# Mutants of a nanobody against acyl-CoA thioester hydrolase

The starting design was a 123-residue nanobody (VHH) modelled against a strand of acyl-CoA thioester hydrolase and the loops beside it. All structures and binding effects described here were predicted by computation, not measured in a laboratory.

Target sequence: MDEDPRGEITIQALAMPADTNANGDIFGGWLVSQMDLAAGILAKKISKGRAVTVAINSMSFLRPVHVGDLISCHVKLLKIGNTSMDIAVEVWTENLATGNKSCVTKGTFIFVAIDENGKSRKIQRQE

Starting binder sequence: EVQLVESGGGLVQPGGSLRLSCAASGFTFRILMEGWFRQAPGQEREFVALIRVSDGATDYSDSARGRFTISRDNAKNTVYLQMNSLKPEDTGVYFCAAITPRGPGSLVLDVYWGQGTQVTVSS

Backbone model:
């Protein structure tokens, strides 16, 4: 196996108190924003230009993220169309003290390549 | 070469205090976070304290909260752990960790560890 089946690590972040909800758990919106940023990086690579999130599908919050967890966003391309990209994102935590890892969130992000005017743009496969 | 060098460990009686230091050098990119972890013999390493370099935000394990204080001297690139009211269960090797971007503008992080400094709390 030459590739991580979860996809390429794109973003890592340390969960901090400012990112928590009232129960001390990491706020889900913060996680979604990290996932969106990670998928956007891959979308920009593939489309070689601007791309925007148009939909988020199949989002699952499997386990809480605690303060001090190192999160890793894994992304992989599921499907590519003329203007669109379906990108799977998995968020994994690592407990820095023990090295224990677990999958905490999964989602599919749909990006569309756009031009400078915000209109959809065909994706060029060769550069 | 990236280095994290801990100092300040030693033998202390219960109820005593120690101040640990961790000097960072050789980092190409700005350190984003630093922390202290500890490991007693035969036990897993455990979290003690963290500090975010940008704004000084901190967090502590339940066992450290109220007794230990993490702080940082940004000019010296050095993080400290002030340990008060020490107990025998605080005995262990204390490790400094630093978290930094892997490259310019990178959102992928590297974690670096020091070699550790021994803290022994015993009569």
């Amino acid at each position: 196996m030459d590739e991580d089946p979860r996809g390429e690590i794109t973003i890592q972040a340390l969960a901090m108190p400012a990112d928590t909800n009232a129960n001390g758990d990491i706020f889900g919106g913060w996680l979604v924003s990290q996932m969106d940023l990670a998928a956007g990086i891959l979308a920009k690579k593939i489309s070689k230009g601007r791309a925007v999130t148009v939909a988020i599908n199949s989002m699952s919050f499997l386990r809480p993220v605690h303060v001090g967890d190192l999160i890793s966003c894994h992304v992989k391309l599921l499907k590519i169309g003329n203007t669109s990209m379906d990108i799977a994102v998995e968020v994994w935590t690592e407990n820095l003290a023990t090295g224990n890892k677990s999958c905490v969130t999964k989602g599919t992000f749909i990006f569309v390549a756009i031009d400078e005017n915000g209109k959809s743009r065909k994706i060029q496969r060769q550069e | 070469e990236v280095q994290l060098v801990e100092s300040g460990g030693g033998l202390v009686q219960p109820g005593g205090s120690l101040r640990l230091s961790c000097a960072a050098s050789g980092f190409t990119f700005r350190i984003l976070m630093e922390g202290w972890f500890r490991q007693a013999p035969g036990q897993e390493r455990e979290f003690v304290a963290l500090i975010r370099v940008s704004d000084g935000a901190t967090d502590y394990s339940d066992s450290a909260r109220g007794r230990f204080t993490i702080s940082r001297d940004n000019a010296k690139n050095t993080v400290y752990l002030q340990m008060n009211s020490l107990k025998p269960e605080d005995t262990g090797v204390y490790f400094c960790a630093a978290i930094t971007p892997r490259g310019p503008g990178s959102l992928v992080l590297d974690v670096y560890w020091g070699q550790g400094t021994q803290v022994t709390v015993s009569s």

Residues are numbered sequentially along each chain, not by an antibody scheme. In the binder's CDR3, L107, V108 and L109 lay along target residues I9 to A13, and the backbones of L107 and L109 hydrogen-bonded to target Q12. Binder M33, L50 and I99 gathered around target L14, while binder D59 met target P17 and V67. Framework residues F37, E44, R45 and W113 covered the target loop from L96 to T98.

Each mutant was built from and compared with the working design, the best one so far, which at first was the starting design.

## 1. I99Q

I99Q changed a CDR3 isoleucine that rested against target L14. Taken on its own, the mutation appeared to disfavor predicted binding. The mutant could not be placed on the target with confidence. A polar amide was probably a poor partner for the nonpolar leucine.

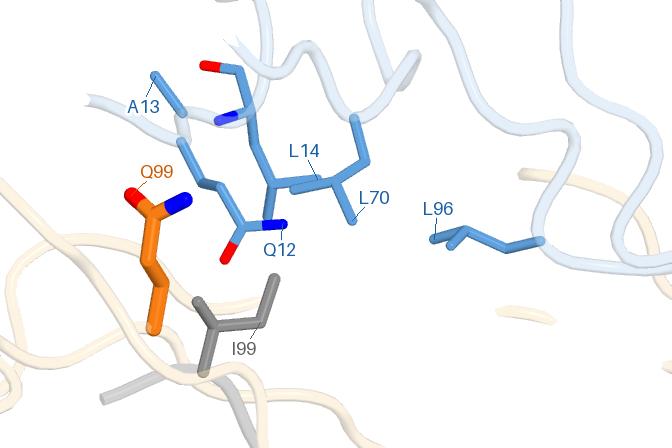
I99Q near target Q12, A13, L14, L70 and L96, with the old side chain in gray, the new one in orange and target residues in blue. In every panel, a dashed line is a polar contact in that particular model; the description keeps to bonds found in a majority of the models.

## 2. M33L/L50D

M33L altered a CDR1 residue touching target L14 and M16, and L50D a CDR2 residue touching target L14. Against the working design, the computed outcome was negative for binding. No reliable pose emerged. Burying a carboxylate beside a leucine would be costly, although the two mutations' effects could not be separated.

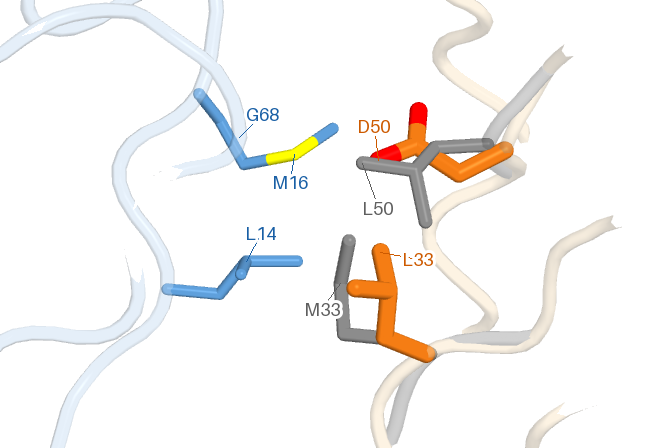
M33L/L50D laid onto the earlier design's pose, with target L14, M16 and G68.

## 3. I99P/L109I

I99P/L109I changed two CDR3 residues, the first in contact with target L14 and the second with target Q12 and A13. The result was predicted to be a poorer binder than the working design. Its position on the target was uncertain. Proline restricts the backbone and isoleucine branches close to it, so either could have distorted the loop.

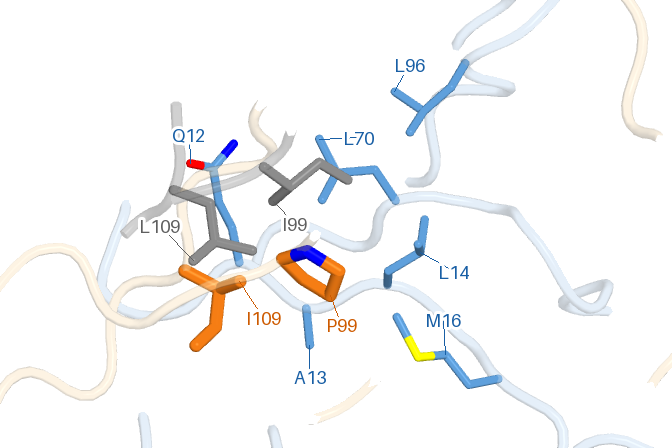
I99P/L109I with target Q12, A13, L14, M16, L70 and L96.

## 4. I99Y

I99Y put an aromatic ring in place of the isoleucine beside target L14. This mutant's modelled engagement with the target likely faded. No dependable contacts could be assigned, but tyrosine may have been too bulky for a site shared with binder M33 and L50.

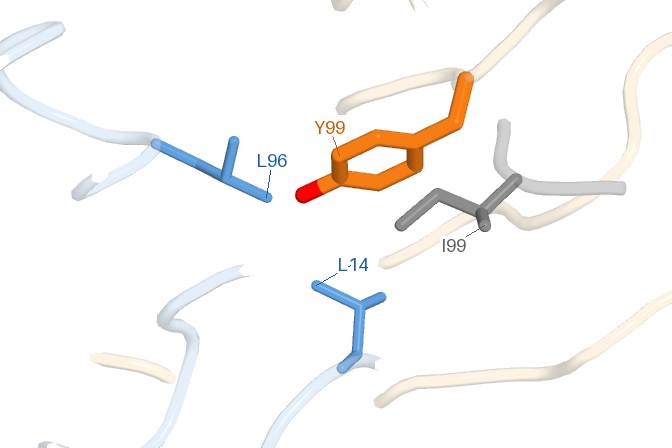
I99Y with target L14 and L96.

## 5. L50Y/R52W

L50Y/R52W introduced two aromatic residues into CDR2, where L50 had contacted target L14 and R52 had only grazed target M16 and A18. In predicted binding, the advantage went to the working design. The mutant lacked a trustworthy pose, leaving crowding by either ring as a possible but unconfirmed cause.

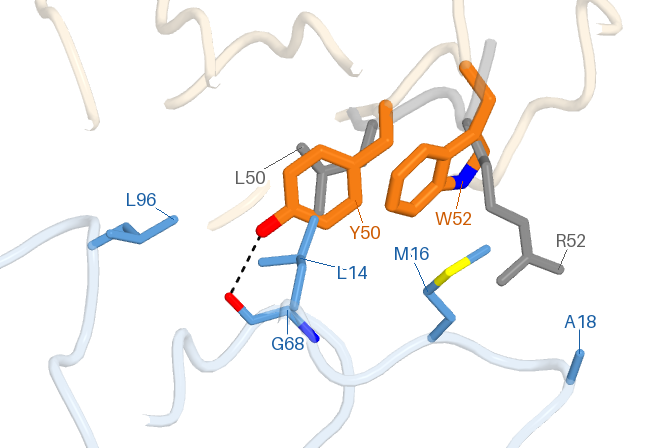
L50Y/R52W with target L14, M16, A18, G68 and L96.

## 6. M33F/L109H

M33F replaced the methionine against target L14 and M16, and L109H the leucine along target Q12 and A13. The prediction suggested that the pair made the binder less potent than the working design. The modelled complex was too uncertain to show why. A rigid phenyl ring might have fitted poorly, or histidine might have been too polar for its site.

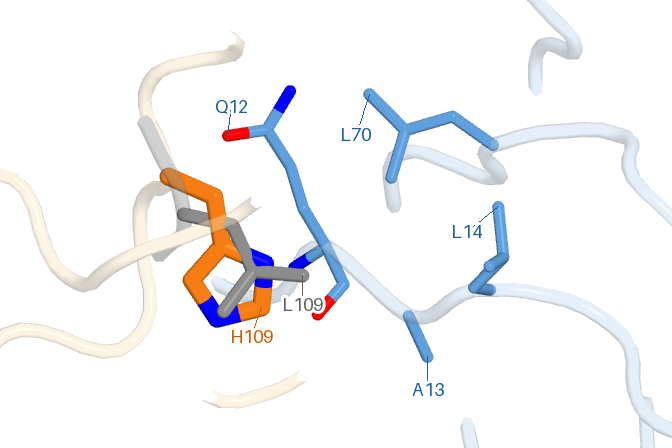
L109H with target Q12, A13, L14 and L70.

## 7. I99T

I99T kept a branched side chain next to target L14 but shortened it and added a hydroxyl. By itself, it appeared to weaken computed binding, and it gave no reliable pose. Considered with the glutamine and tyrosine mutants, this suggested that the position depended on both the size and the nonpolar character of isoleucine.

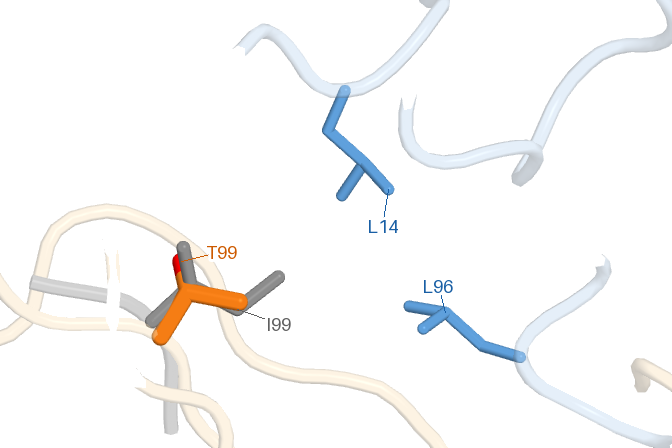
I99T with target L14 and L96.

## 8. R52L/V111A

R52L/V111A altered two peripheral residues: R52 in CDR2 had brushed target M16 and A18, and V111 in CDR3 had brushed target L70 and L96. The computed effect on binding was negative, so the starting sequence remained the working design. The mutant's placement was doubtful, and such faint original contacts did not explain the result. Either residue may have helped to shape the binder's loops.

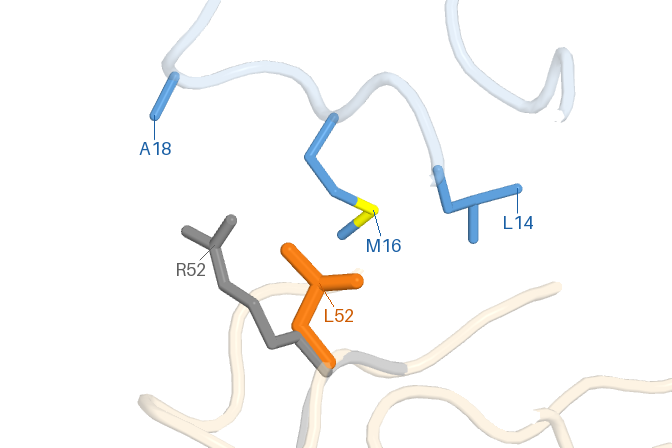
R52L laid onto the earlier design's pose, with target L14, M16 and A18.

## 9. M33T

M33T exchanged the long CDR1 side chain touching target L14 and M16 for a short polar one. The mutant was predicted to be a better binder and became the working design. T33 kept the contact with target L14 but no longer lay against M16. Added contact at this position therefore did not explain the gain; a less flexible, more polar residue may simply have suited the site.

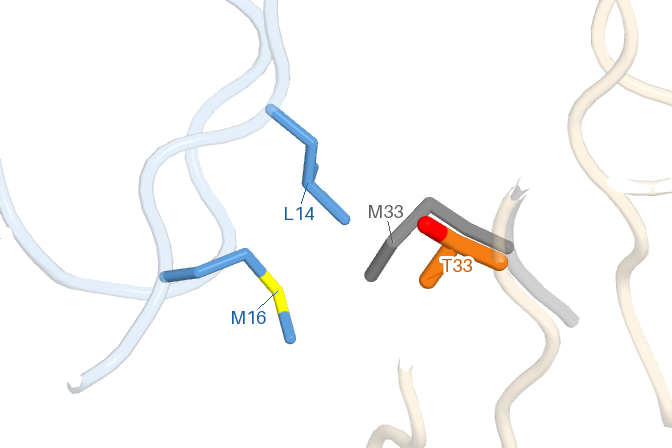
M33T with target L14 and M16.

## 10. V108L

V108L lengthened a CDR3 residue that, in the working design, made only glancing contact with target I9, T10 and Q12. Predicted engagement with the target intensified greatly, and the mutation was carried forward with M33T. L108 lay closely against target I9, T10, I11 and Q12. Its extra reach probably filled space along the strand that valine had left open.

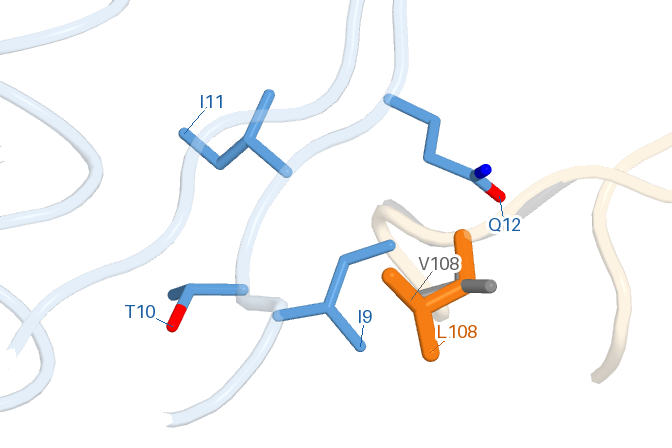
V108L with target I9, T10, I11 and Q12.

## 11. I51F

I51F enlarged a CDR2 residue that scarcely reached target M16. In computed binding, the comparison with the working design was about a tie, and the mutation was not kept. F51 made no consistent contact with the target, which suggested that this side chain contributed little to the interface.

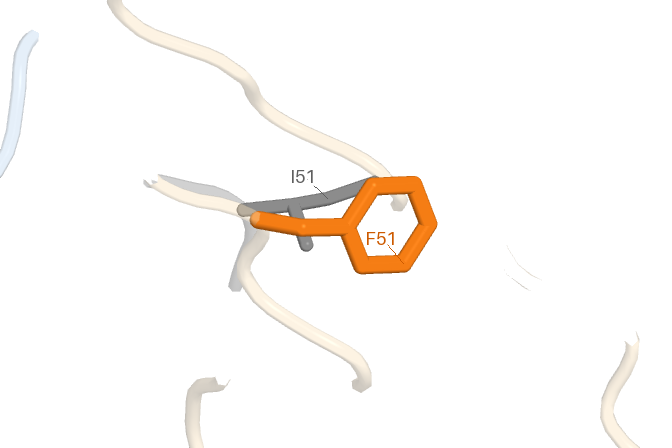
I51F, with no target residue close enough to be drawn.

## 12. A57L/T58A

A57L/T58A changed adjacent CDR2 residues that lightly touched target M16 and P17, respectively. The prediction suggested that the pair made the binder more potent, and both mutations entered the working design. L57 settled against target P17 and A18, A58 remained marginal, and binder R52 lost a contact it had by then formed with target M16. The added nonpolar contact from L57 was a plausible cause, but neither mutation was tested alone.

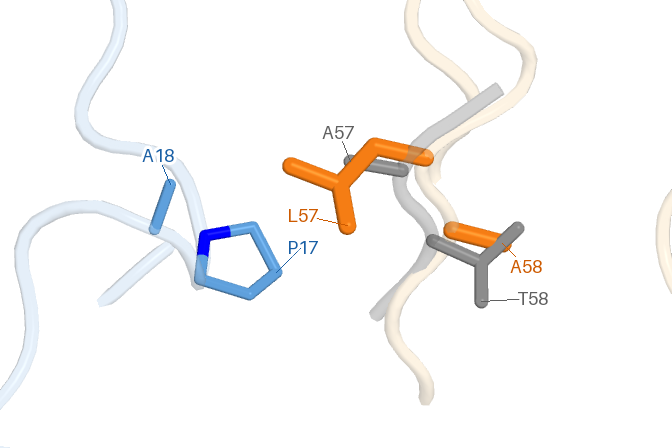
A57L/T58A with target P17 and A18.

## 13. T33I/L107G

T33I made the CDR1 residue beside target L14 nonpolar, while L107G removed a CDR3 side chain that rested on target I11. Taken together, they appeared to disfavor predicted binding and were not retained.

I33 reached both target L14 and M16. G107 kept the backbone hydrogen bond to target Q12 but lost contact with I11, as did binder L108, and binder R102 lost a hydrogen bond to target Q12. A looser hold on the strand may have caused the decline, although T33I could also have contributed.

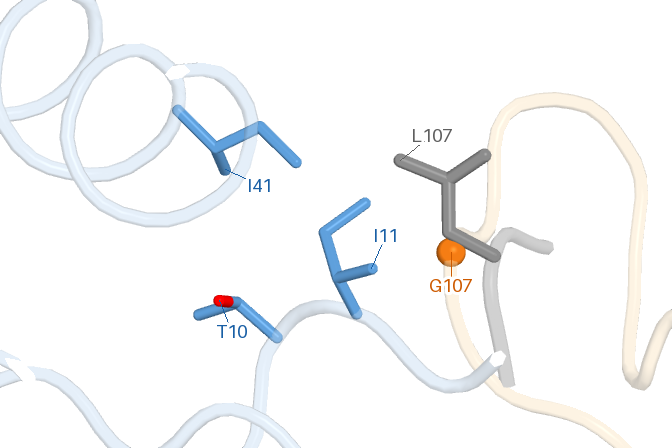
L107G with target T10, I11 and I41.

## 14. L107P

L107P replaced the same leucine, which contacted target I11 and paired its backbone with target Q12. The computed outcome was strongly negative for binding, and L107 stayed. P107 nevertheless touched target T10, I11 and the helix residue I41, and kept the backbone hydrogen bond. The bond from binder R102 to target Q12 was again lost. Proline may have strained CDR3 at a cost that its wider contacts could not repay.

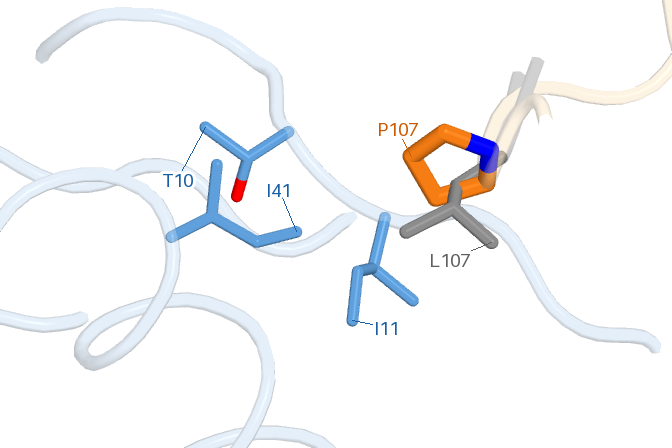
L107P with target T10, I11 and I41.

## 15. L108G

L108G removed the CDR3 side chain spanning target I9 to Q12. The mutant was predicted to be a far poorer binder than the working design and had no credible pose. Glycine probably both emptied the site and loosened the loop, consistent with the earlier advantage of leucine over the shorter valine.

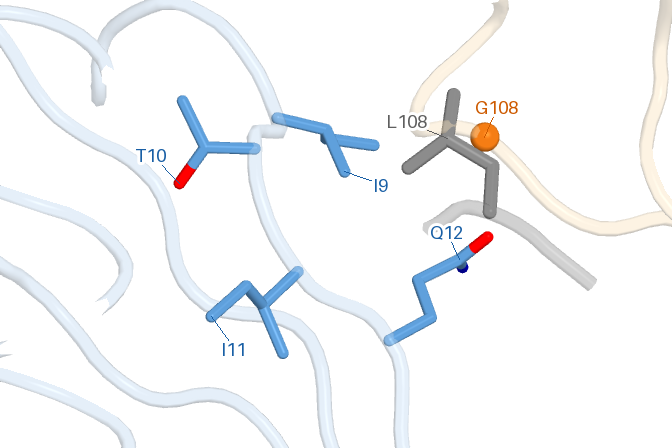
L108G with target I9, T10, I11 and Q12.

## 16. T33H

T33H placed an imidazole ring at the CDR1 position touching target L14. The mutant's modelled engagement with the target likely intensified, and it became the working design. H33 contacted both target L14 and M16, and binder L50 and L57 also gained contact with M16. Reach alone seemed insufficient as an explanation, since methionine and isoleucine had touched the same two residues. Histidine may have combined that reach with favorable polarity while helping its neighbors close around target M16.

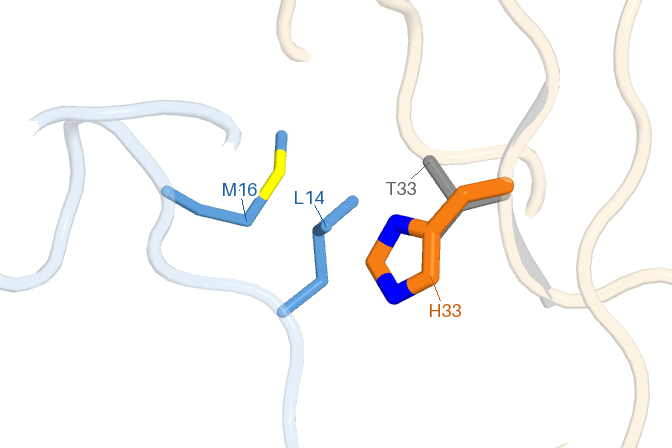
T33H with target L14 and M16.

## Final design

The best design overall carried M33H/A57L/T58A/V108L relative to the start. It was predicted to bind far better than the starting design, and its interface was modelled with confidence.

Final binder sequence: EVQLVESGGGLVQPGGSLRLSCAASGFTFRILHEGWFRQAPGQEREFVALIRVSDGLADYSDSARGRFTISRDNAKNTVYLQMNSLKPEDTGVYFCAAITPRGPGSLLLDVYWGQGTQVTVSS

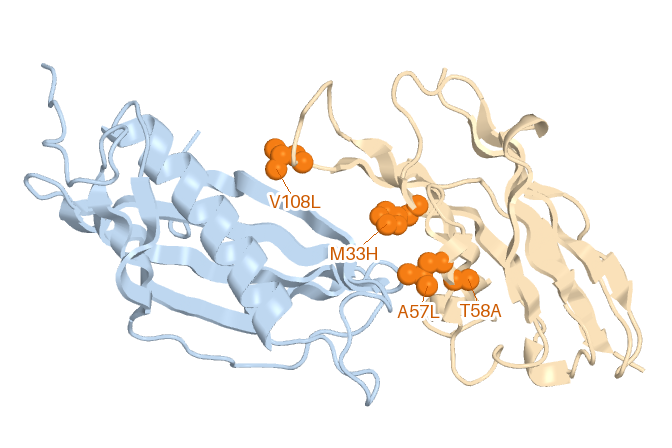
The final complex, with the target in pale blue, the binder in pale orange and side chains that differ from the start as orange spheres.

## What the target favored in a binder

Along the target strand from I9 to A13, the predictions favored leucines at binder positions 107 to 109, with backbone hydrogen bonds to target Q12. Position 108 gave the clearest evidence, as leucine far outranked both valine and glycine.

Around target L14 and M16, they favored isoleucine at binder position 99 and a polar residue at 33, where histidine ranked above threonine and threonine above methionine. Leucine at 57, paired with alanine at 58, extended coverage to target P17 and A18. Support for binder L50 and L109 came only from double mutants, and the persistent contacts of binder F37, R45, D59 and W113 were untested.

The predictions argued against polar or bulky aromatic residues at 99, proline at 107 and glycine at 108. Less certainly, they disfavored aspartate or tyrosine at 50 and glycine at 107. Overall, they favored medium-sized aliphatic side chains fitted closely to the target strand and its adjoining loop, with histidine beside target L14 and M16.